# A nanobody against ribosomal protein uL24

A glutamine projects from a strand of the large ribosomal subunit protein uL24 of Lachnospira eligens, and two loops of a 117-residue nanobody meet around it. This protein is the target, and the nanobody is the binder. Nothing here has been tested at the bench: structures and changes in binding alike come from computation.

Target sequence: MSAVRIKKGDTVKVIAGKDKGKEGKVLSVNAKNHTALVEGVNMVTKHAKPSAANQQGGILHQEAPIDISNIAYSLKGKETKIGYDFKDGKKVRVAKATGEVID

Starting nanobody: QVQLQESGGGLVQPGGSLRLSCAASGSDFSLMILGWYRQAPGKQRELVAAIDQYGGTAYADSVKGRFTISRDNAKNTVYLQMNSLKPEDTAVYYCTADDPLTQEDYWGQGTQVTVSS

Co-folded model of the target and the binder:
């Protein structure tokens, strides 16, 4: 399992699966499980069942985790891999496609 | 560990109002679906209201127009405003939270609401 380079707040693009092509902001990362929550991605419906007596089914929406291997950092709409570089003795993330610091 | 604590229950006359609060500790509520369930003596637990992170809501038919769920993510708190209370609303009310990252459901200990003359 690769080290997780994606962080909360990054804009990512889904590169595999049912939501391929969608972009969204990373809401949370679970490095232990190698998953993330991405805004608007892998949406599921919760509390869906009405009852005839007392409850009409509300349609509630929530992101479900997506495997980090299915997303890529998106810089100005273009996918890029994340690399590392040093600036003033500090390790920073860079977009491999452009060399741009993305921290 | 998420811990949920309800408050605001009590005894109220028919037609009165109460506001329930539920504060969370141990985690950030902002991504969770929050809800209120209730259970009257001898009856099954039922959904009262729920709210998602986008402000979408669901209500039981028996409470629509009388109860309002809301959330304050800065305070990690969910509320249930209960107006025009009826004896049928008498129950223990439970706060719930559904954590999308861990996919765990959390429940409070409950607060008693009694509507009686």
């Amino acid at each position: 399992m690769s080290a997780v380079r994606i962080k909360k707040g990054d804009t990512v693009k889904v590169i595999a699966g049912k939501d391929k092509g969608k972009e969204g902001k990373v809401l949370s990362v679970n490095a232990k499980n190698h998953t993330a929550l991405v805004e608007g991605v892998n949406m599921v419906t919760k509390h869906a069942k009405p009852s005839a007596a007392n409850q009409q089914g509300g349609i509630l929406h929530q992101e479900a985790p997506i495997d980090i291997s299915n997303i890529a950092y998106s810089l100005k709409g273009k996918e890029t891999k994340i690399g590392y570089d040093f600036k003033d003795g500090k390790k920073v993330r860079v977009a491999k496609a452009t060399g741009e610091v993305i921290d | 560990q998420v811990q949920l604590q309800e408050s605001g229950g009590g005894l109220v006359q028919p037609g009165g109002s109460l506001r329930l609060s539920c504060a969370a500790s141990g985690s950030d509520f902002s991504l969770m679906i929050l809800g209120w369930y209730r259970q009257a003596p001898g009856k099954q637990r039922e959904l009262v209201a729920a709210i998602d992170q986008y402000g979408g809501t669901a209500y039981a038919d028996s409470v629509k127009g009388r109860f309002t769920i809301s959330r304050d993510n800065a305070k990690n708190t969910v509320y249930l405003q209960m107006n025009s209370l009826k004896p049928e609303d008498t129950a223990v009310y439970y706060c719930t939270a559904d954590d999308p990252l861990t996919q765990e459901d959390y429940w409070g200990q409950g607060t008693q609401v009694t509507v009686s003359s």

Numbering runs sequentially along each chain, without an antibody scheme, and replacements are always in the binder.

The glutamine is the target's Q62. In the starting model, binder I33 in CDR1 lies against it and against target K46 and L60. From CDR3, D98 hydrogen-bonds to Q62 through its backbone and forms a salt bridge with K46. Each mutant is made from the best design so far, the incumbent, and compared with it.

## T to V at position 57

Replacing T with V at position 57, in CDR2, leaves the ranking about the same. Threonine only grazes target G58 and L60, and the similarly shaped valine adds just a brush with I59. The starting design remains the incumbent.

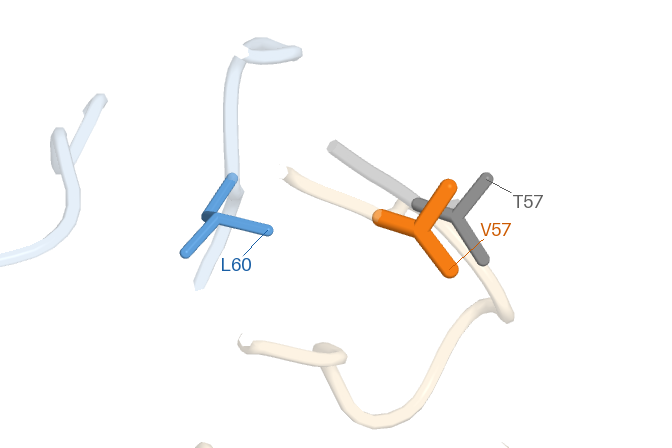
T to V at position 57 beside target L60, with the old side chain gray, the new one orange and target residues blue. Throughout, dashed lines are the polar contacts of just the one model drawn; the discussion ignores those that don't recur across predictions.

## D to Y at position 52

With D to Y at position 52, the mutant ranks far worse. This CDR2 aspartate rests on target L60 and hydrogen-bonds to the backbone of H61. The tyrosine mutant has no reliably modelled pose, so its contacts are unknown. Plausibly, the ring is too bulky for a place so close to the target's strand. D52 stays.

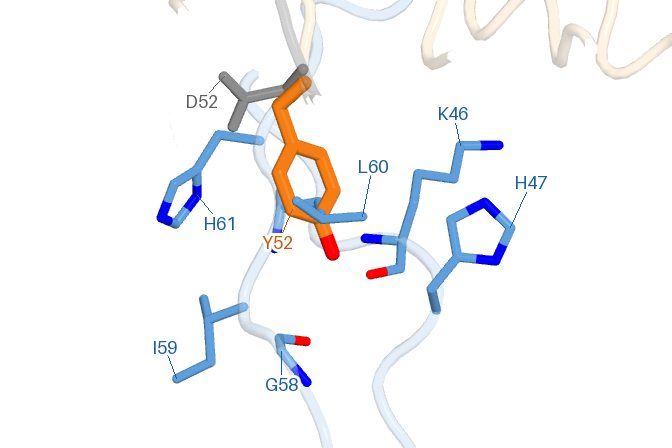
D to Y at position 52, laid onto the earlier pose, with target K46, H47 and G58 to H61.

## A to G at position 50

Predicted affinity hardly moves with A to G at position 50. Both residues make only glancing contact with target L60, suggesting that this CDR2 methyl group contributes little. The incumbent keeps alanine.

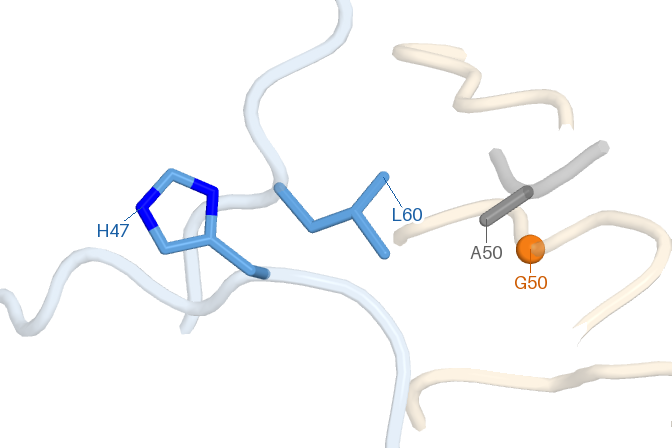
A to G at position 50, with target H47 and L60.

## Q to R at position 53

The mutant carrying Q to R at position 53 ranks better. In CDR2, glutamine offers a hydrogen bond to target E63. Arginine forms salt bridges with both E63 and E39 and also lies against L27. A long, positively charged side chain seems well suited to acidic groups beside a hydrophobic one. This mutant becomes the incumbent.

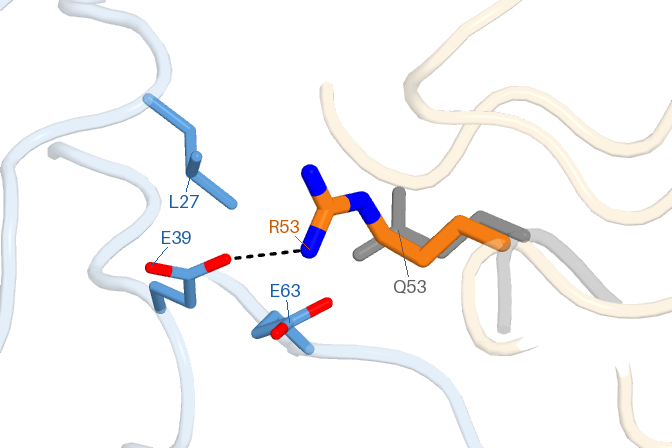
Q to R at position 53, with target L27, E39 and E63.

## P to N at position 100

P to N at position 100 lowers predicted affinity. The CDR3 proline sits against target L37 and Q62. Asparagine keeps Q62 and hydrogen-bonds to K46 and the E63 backbone, but leaves L37, while binder L101 loses target S28. The new bonds apparently do not make up for a poorer fit, and proline stays.

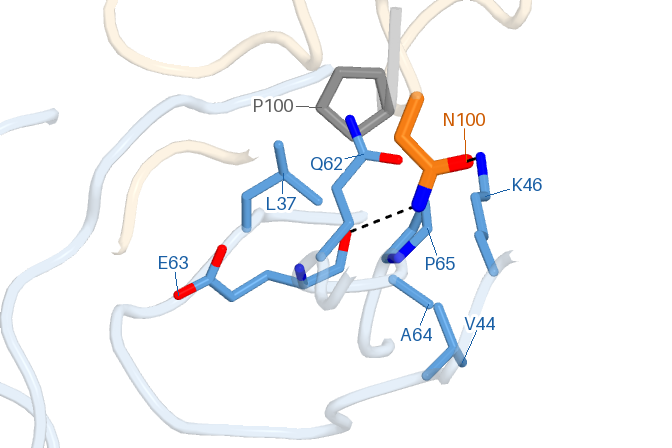
P to N at position 100, with target L37, V44, K46 and Q62 to P65.

## L to Y at position 31

Predicted affinity rises with L to Y at position 31, in CDR1. Leucine reaches only target L27, whereas tyrosine covers L27, S28 and L37. Binder L101 also gains target T35, A36 and P65, although R53 gives up its salt bridge to target E63. Broader packing across these strands probably outweighs that loss. Y31 is carried forward.

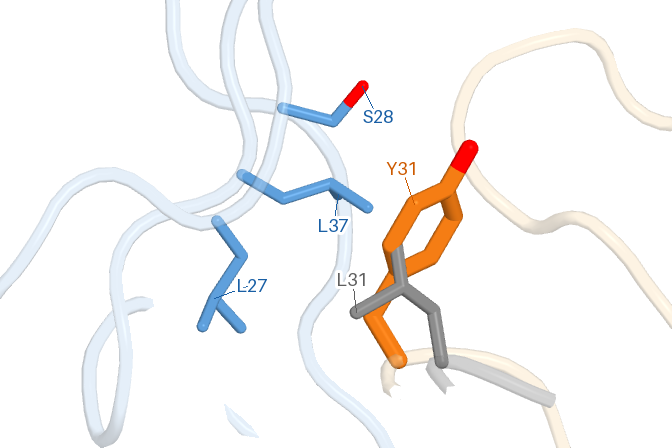
L to Y at position 31, with target L27, S28 and L37.

## P to G at position 100

The mutant with P to G at position 100 ranks about level with the incumbent. Proline's packing against target L37 and Q62 fades to light touches, and binder L101 loses target T35 and P65. The contacts do not explain why this costs so little, but the ring is evidently not essential. P100 is retained.

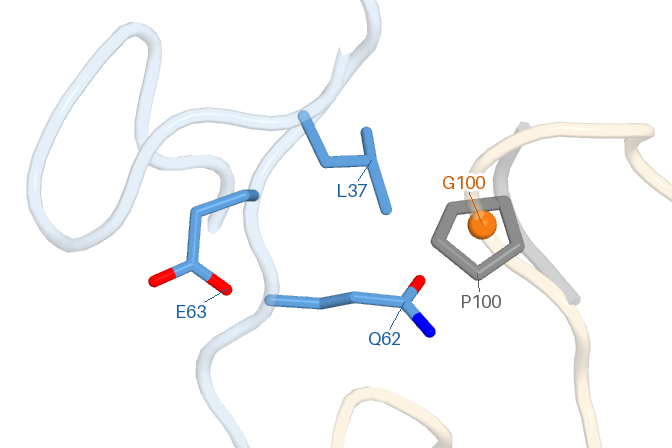
P to G at position 100, with target L37, Q62 and E63.

## T to I at position 57

T to I at position 57 makes no appreciable difference to predicted affinity. Though larger and less polar, isoleucine skims target G58, I59 and L60 just as threonine does. The incumbent stands.

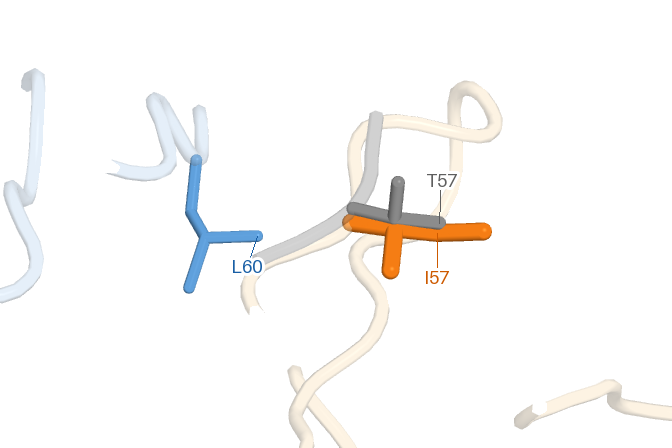
T to I at position 57, beside target L60.

## Y to N at position 59

After Y to N at position 59, in CDR2, the ranking is essentially unchanged. Tyrosine brushes target N54, Q56 and G57, while asparagine forms a backbone-to-backbone hydrogen bond with G57. Such a bond needs no particular side chain and brings no evident gain here. Y59 stays.

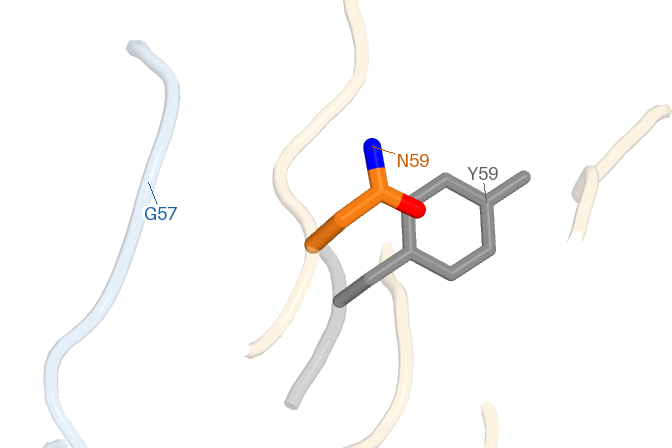
Y to N at position 59, beside target G57.

## T to V at position 57, with Y31 and R53

Made in the present incumbent, T to V at position 57 again ranks about the same. Either residue only skirts target G58, I59 and L60, probably too loosely for polarity to matter. Threonine is kept.

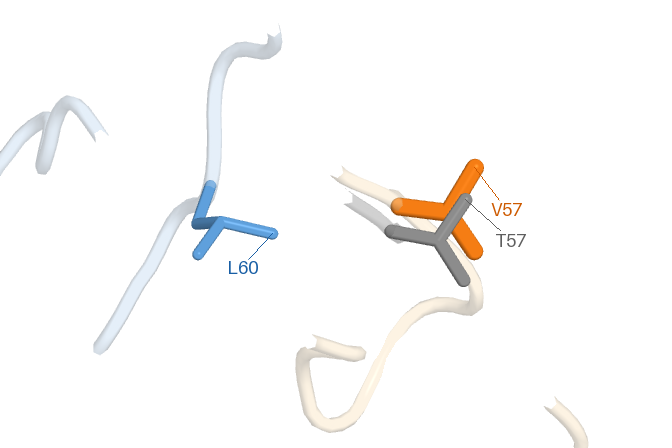
T to V at position 57, with target L60.

## R to N at position 53, Y to R at 54, A to T at 58

Together, R to N at position 53, Y to R at position 54 and A to T at position 58 give lower predicted affinity. N53 trades arginine's contacts with target L27 and E39 for a hydrogen bond to E63. R54 keeps target M43 and forms a salt bridge with E63, but lacks tyrosine's packing on that glutamate and its hydrogen bond to the G40 backbone. T58, like alanine, rests on target G58 and L60.

Concentrating on E63 at the expense of its neighbours may be the cost, though no single replacement can be blamed. None is kept.

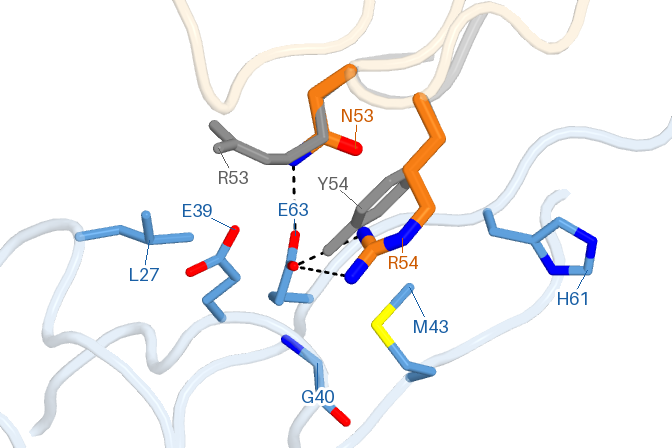
R to N at position 53 and Y to R at position 54, with target L27, E39, G40, M43, H61 and E63.

## P to T at position 100

The mutant with P to T at position 100 ranks worse. Threonine keeps target Q62 and bonds to the E63 backbone but, like asparagine, leaves L37. Since glycine is tolerated, an awkwardly accommodated side chain is a likelier cause than lost packing alone. Proline remains.

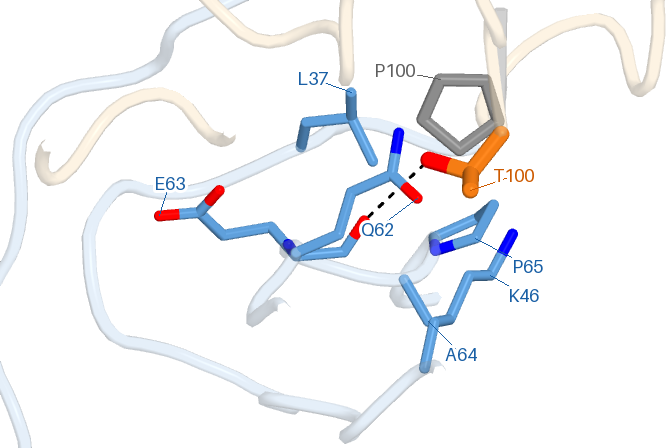
P to T at position 100, with target L37, K46 and Q62 to P65.

## L to F at position 101, T to E at 102, Q to R at 103

Combining L to F at position 101, T to E at position 102 and Q to R at position 103 raises predicted affinity. Phenylalanine occupies the same patch as leucine: target S28, V29, N30, T35, A36, L37 and P65. E102 loses threonine's faint touch on target N30, and neither residue at position 103 holds a lasting contact.

The ring may fill the patch more fully, or the charges may influence CDR3 indirectly. The contacts cannot apportion the credit. All three pass into the new incumbent.

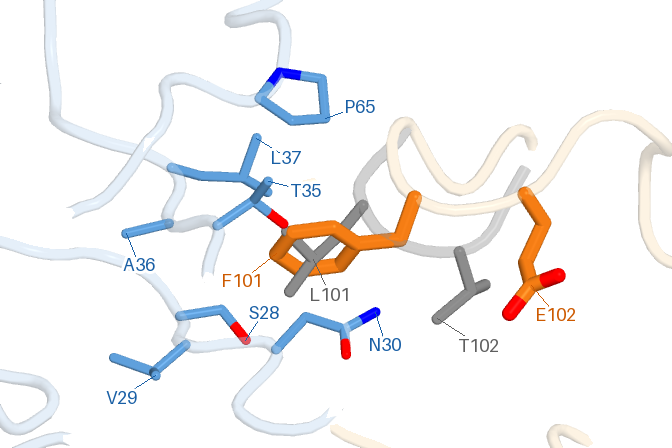
L to F at position 101 and T to E at position 102, with target S28 to N30, T35 to L37 and P65.

## Y to H at position 59

Y to H at position 59 leaves predicted affinity about where it is. In this incumbent, tyrosine itself makes the backbone hydrogen bond to target G57. Histidine has no persistent contact, so that bond appears dispensable. The incumbent is unchanged.

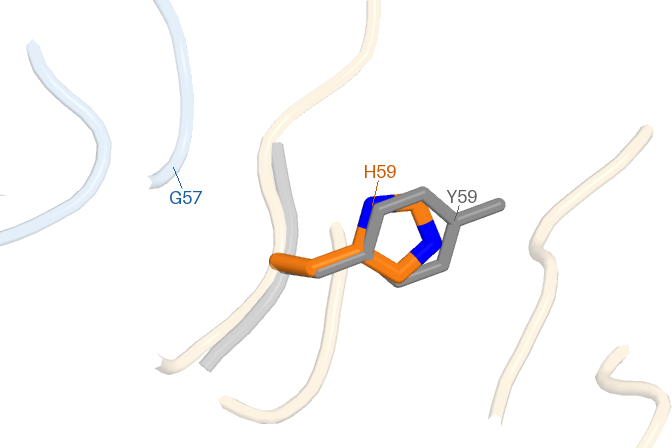
Y to H at position 59, beside target G57.

## Y to L at position 31, I to S at 33, F to L at 101

With Y to L at position 31, I to S at position 33 and F to L at position 101, predicted affinity is far lower. L31 keeps target L27 and gains a backbone hydrogen bond to Q62, but releases S28 and L37. S33 replaces isoleucine's packing on target K46, L60 and Q62 with a hydrogen bond to Q62. L101 touches the same residues as phenylalanine. Elsewhere, binder D98 loses its bond to Q62, and R53 regains its bridge to target E63.

The earlier comparison at position 31 suggests that losing tyrosine accounts for part of the drop. Removing nonpolar bulk at position 33 may add to it, but that is not tested alone. The incumbent holds.

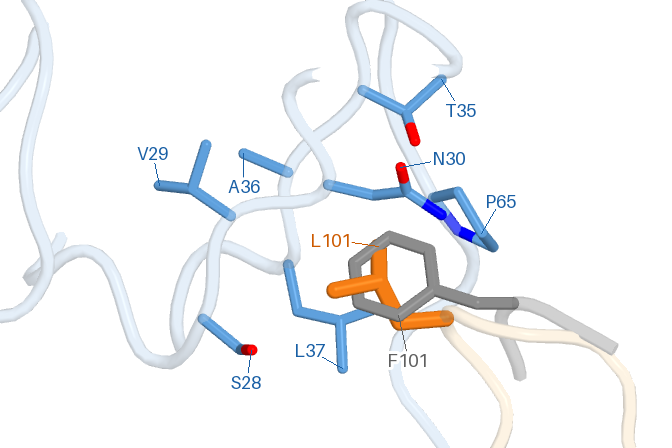
F to L at position 101, with target S28 to N30, T35 to L37 and P65.

## Y to S at position 59

The ranking scarcely shifts with Y to S at position 59. The backbone bond to target G57 gives way to a light touch. With asparagine, histidine and serine all tolerated, this side chain seems peripheral. Tyrosine is retained.

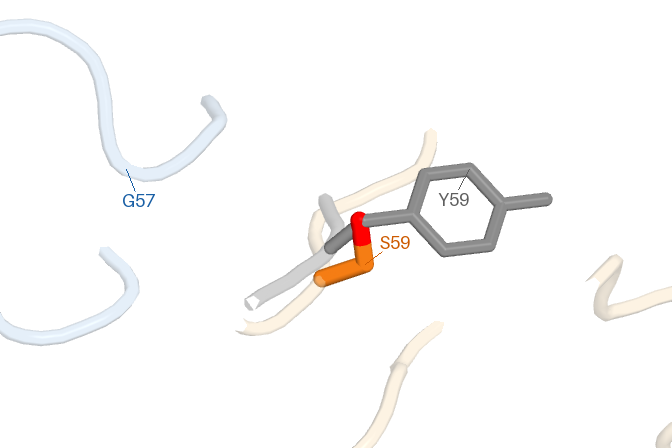
Y to S at position 59, beside target G57.

## P to M at position 100

For P to M at position 100, predicted affinity is lower. Methionine keeps target Q62 and reaches A64 and P65, but abandons L37. Binder I33 also loses target K46, and Y59 its bond to target G57. Polar or not, a projecting side chain here seems to unsettle the fit. P100 stays.

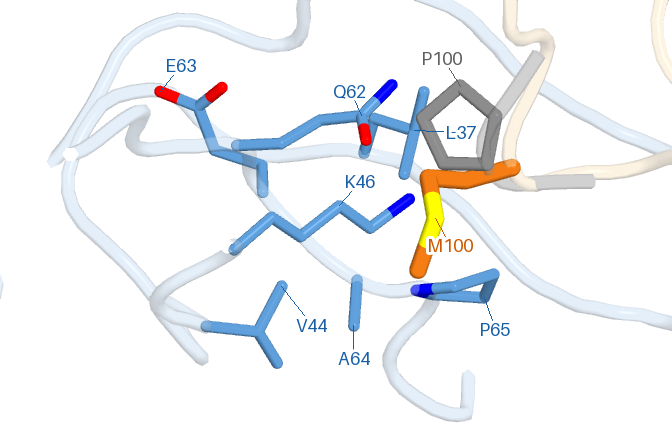
P to M at position 100, with target L37, V44, K46 and Q62 to P65.

## What the target wants

The best design carries Y31, R53, F101, E102 and R103. It ranks far better than the starting nanobody, and its interface is predicted with confidence.

Final nanobody: QVQLQESGGGLVQPGGSLRLSCAASGSDFSYMILGWYRQAPGKQRELVAAIDRYGGTAYADSVKGRFTISRDNAKNTVYLQMNSLKPEDTAVYYCTADDPFEREDYWGQGTQVTVSS

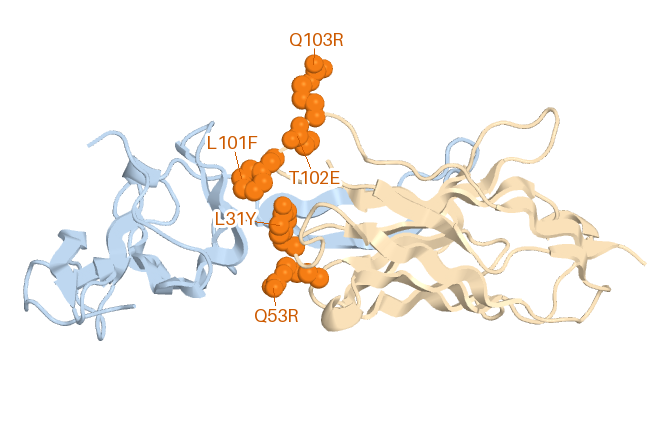
The final complex, with the target pale blue, the binder pale orange and the side chains that differ from the start as orange spheres.

The predictions favor broad packing over the target's strands around L27 and L37. Tyrosine at binder position 31 supplies it, alongside a large hydrophobic residue at 101, where phenylalanine is supported only in company with E102 and R103. At position 53 they favor arginine, reaching target L27 and E39.

The modelled interface also rests on nonpolar I33 against target K46, L60 and Q62, on aromatic Y54 against target M43 and E63, on compact D52 bonding to the target's H61 backbone, and on acidic D98 paired with target K46. Position 100 suits proline or glycine, while the replacements tried at 50, 57 and 59 matter little.

The predictions argue against tyrosine at 52, against asparagine, threonine or methionine at 100, and more generally against giving up established packing for an extra hydrogen bond.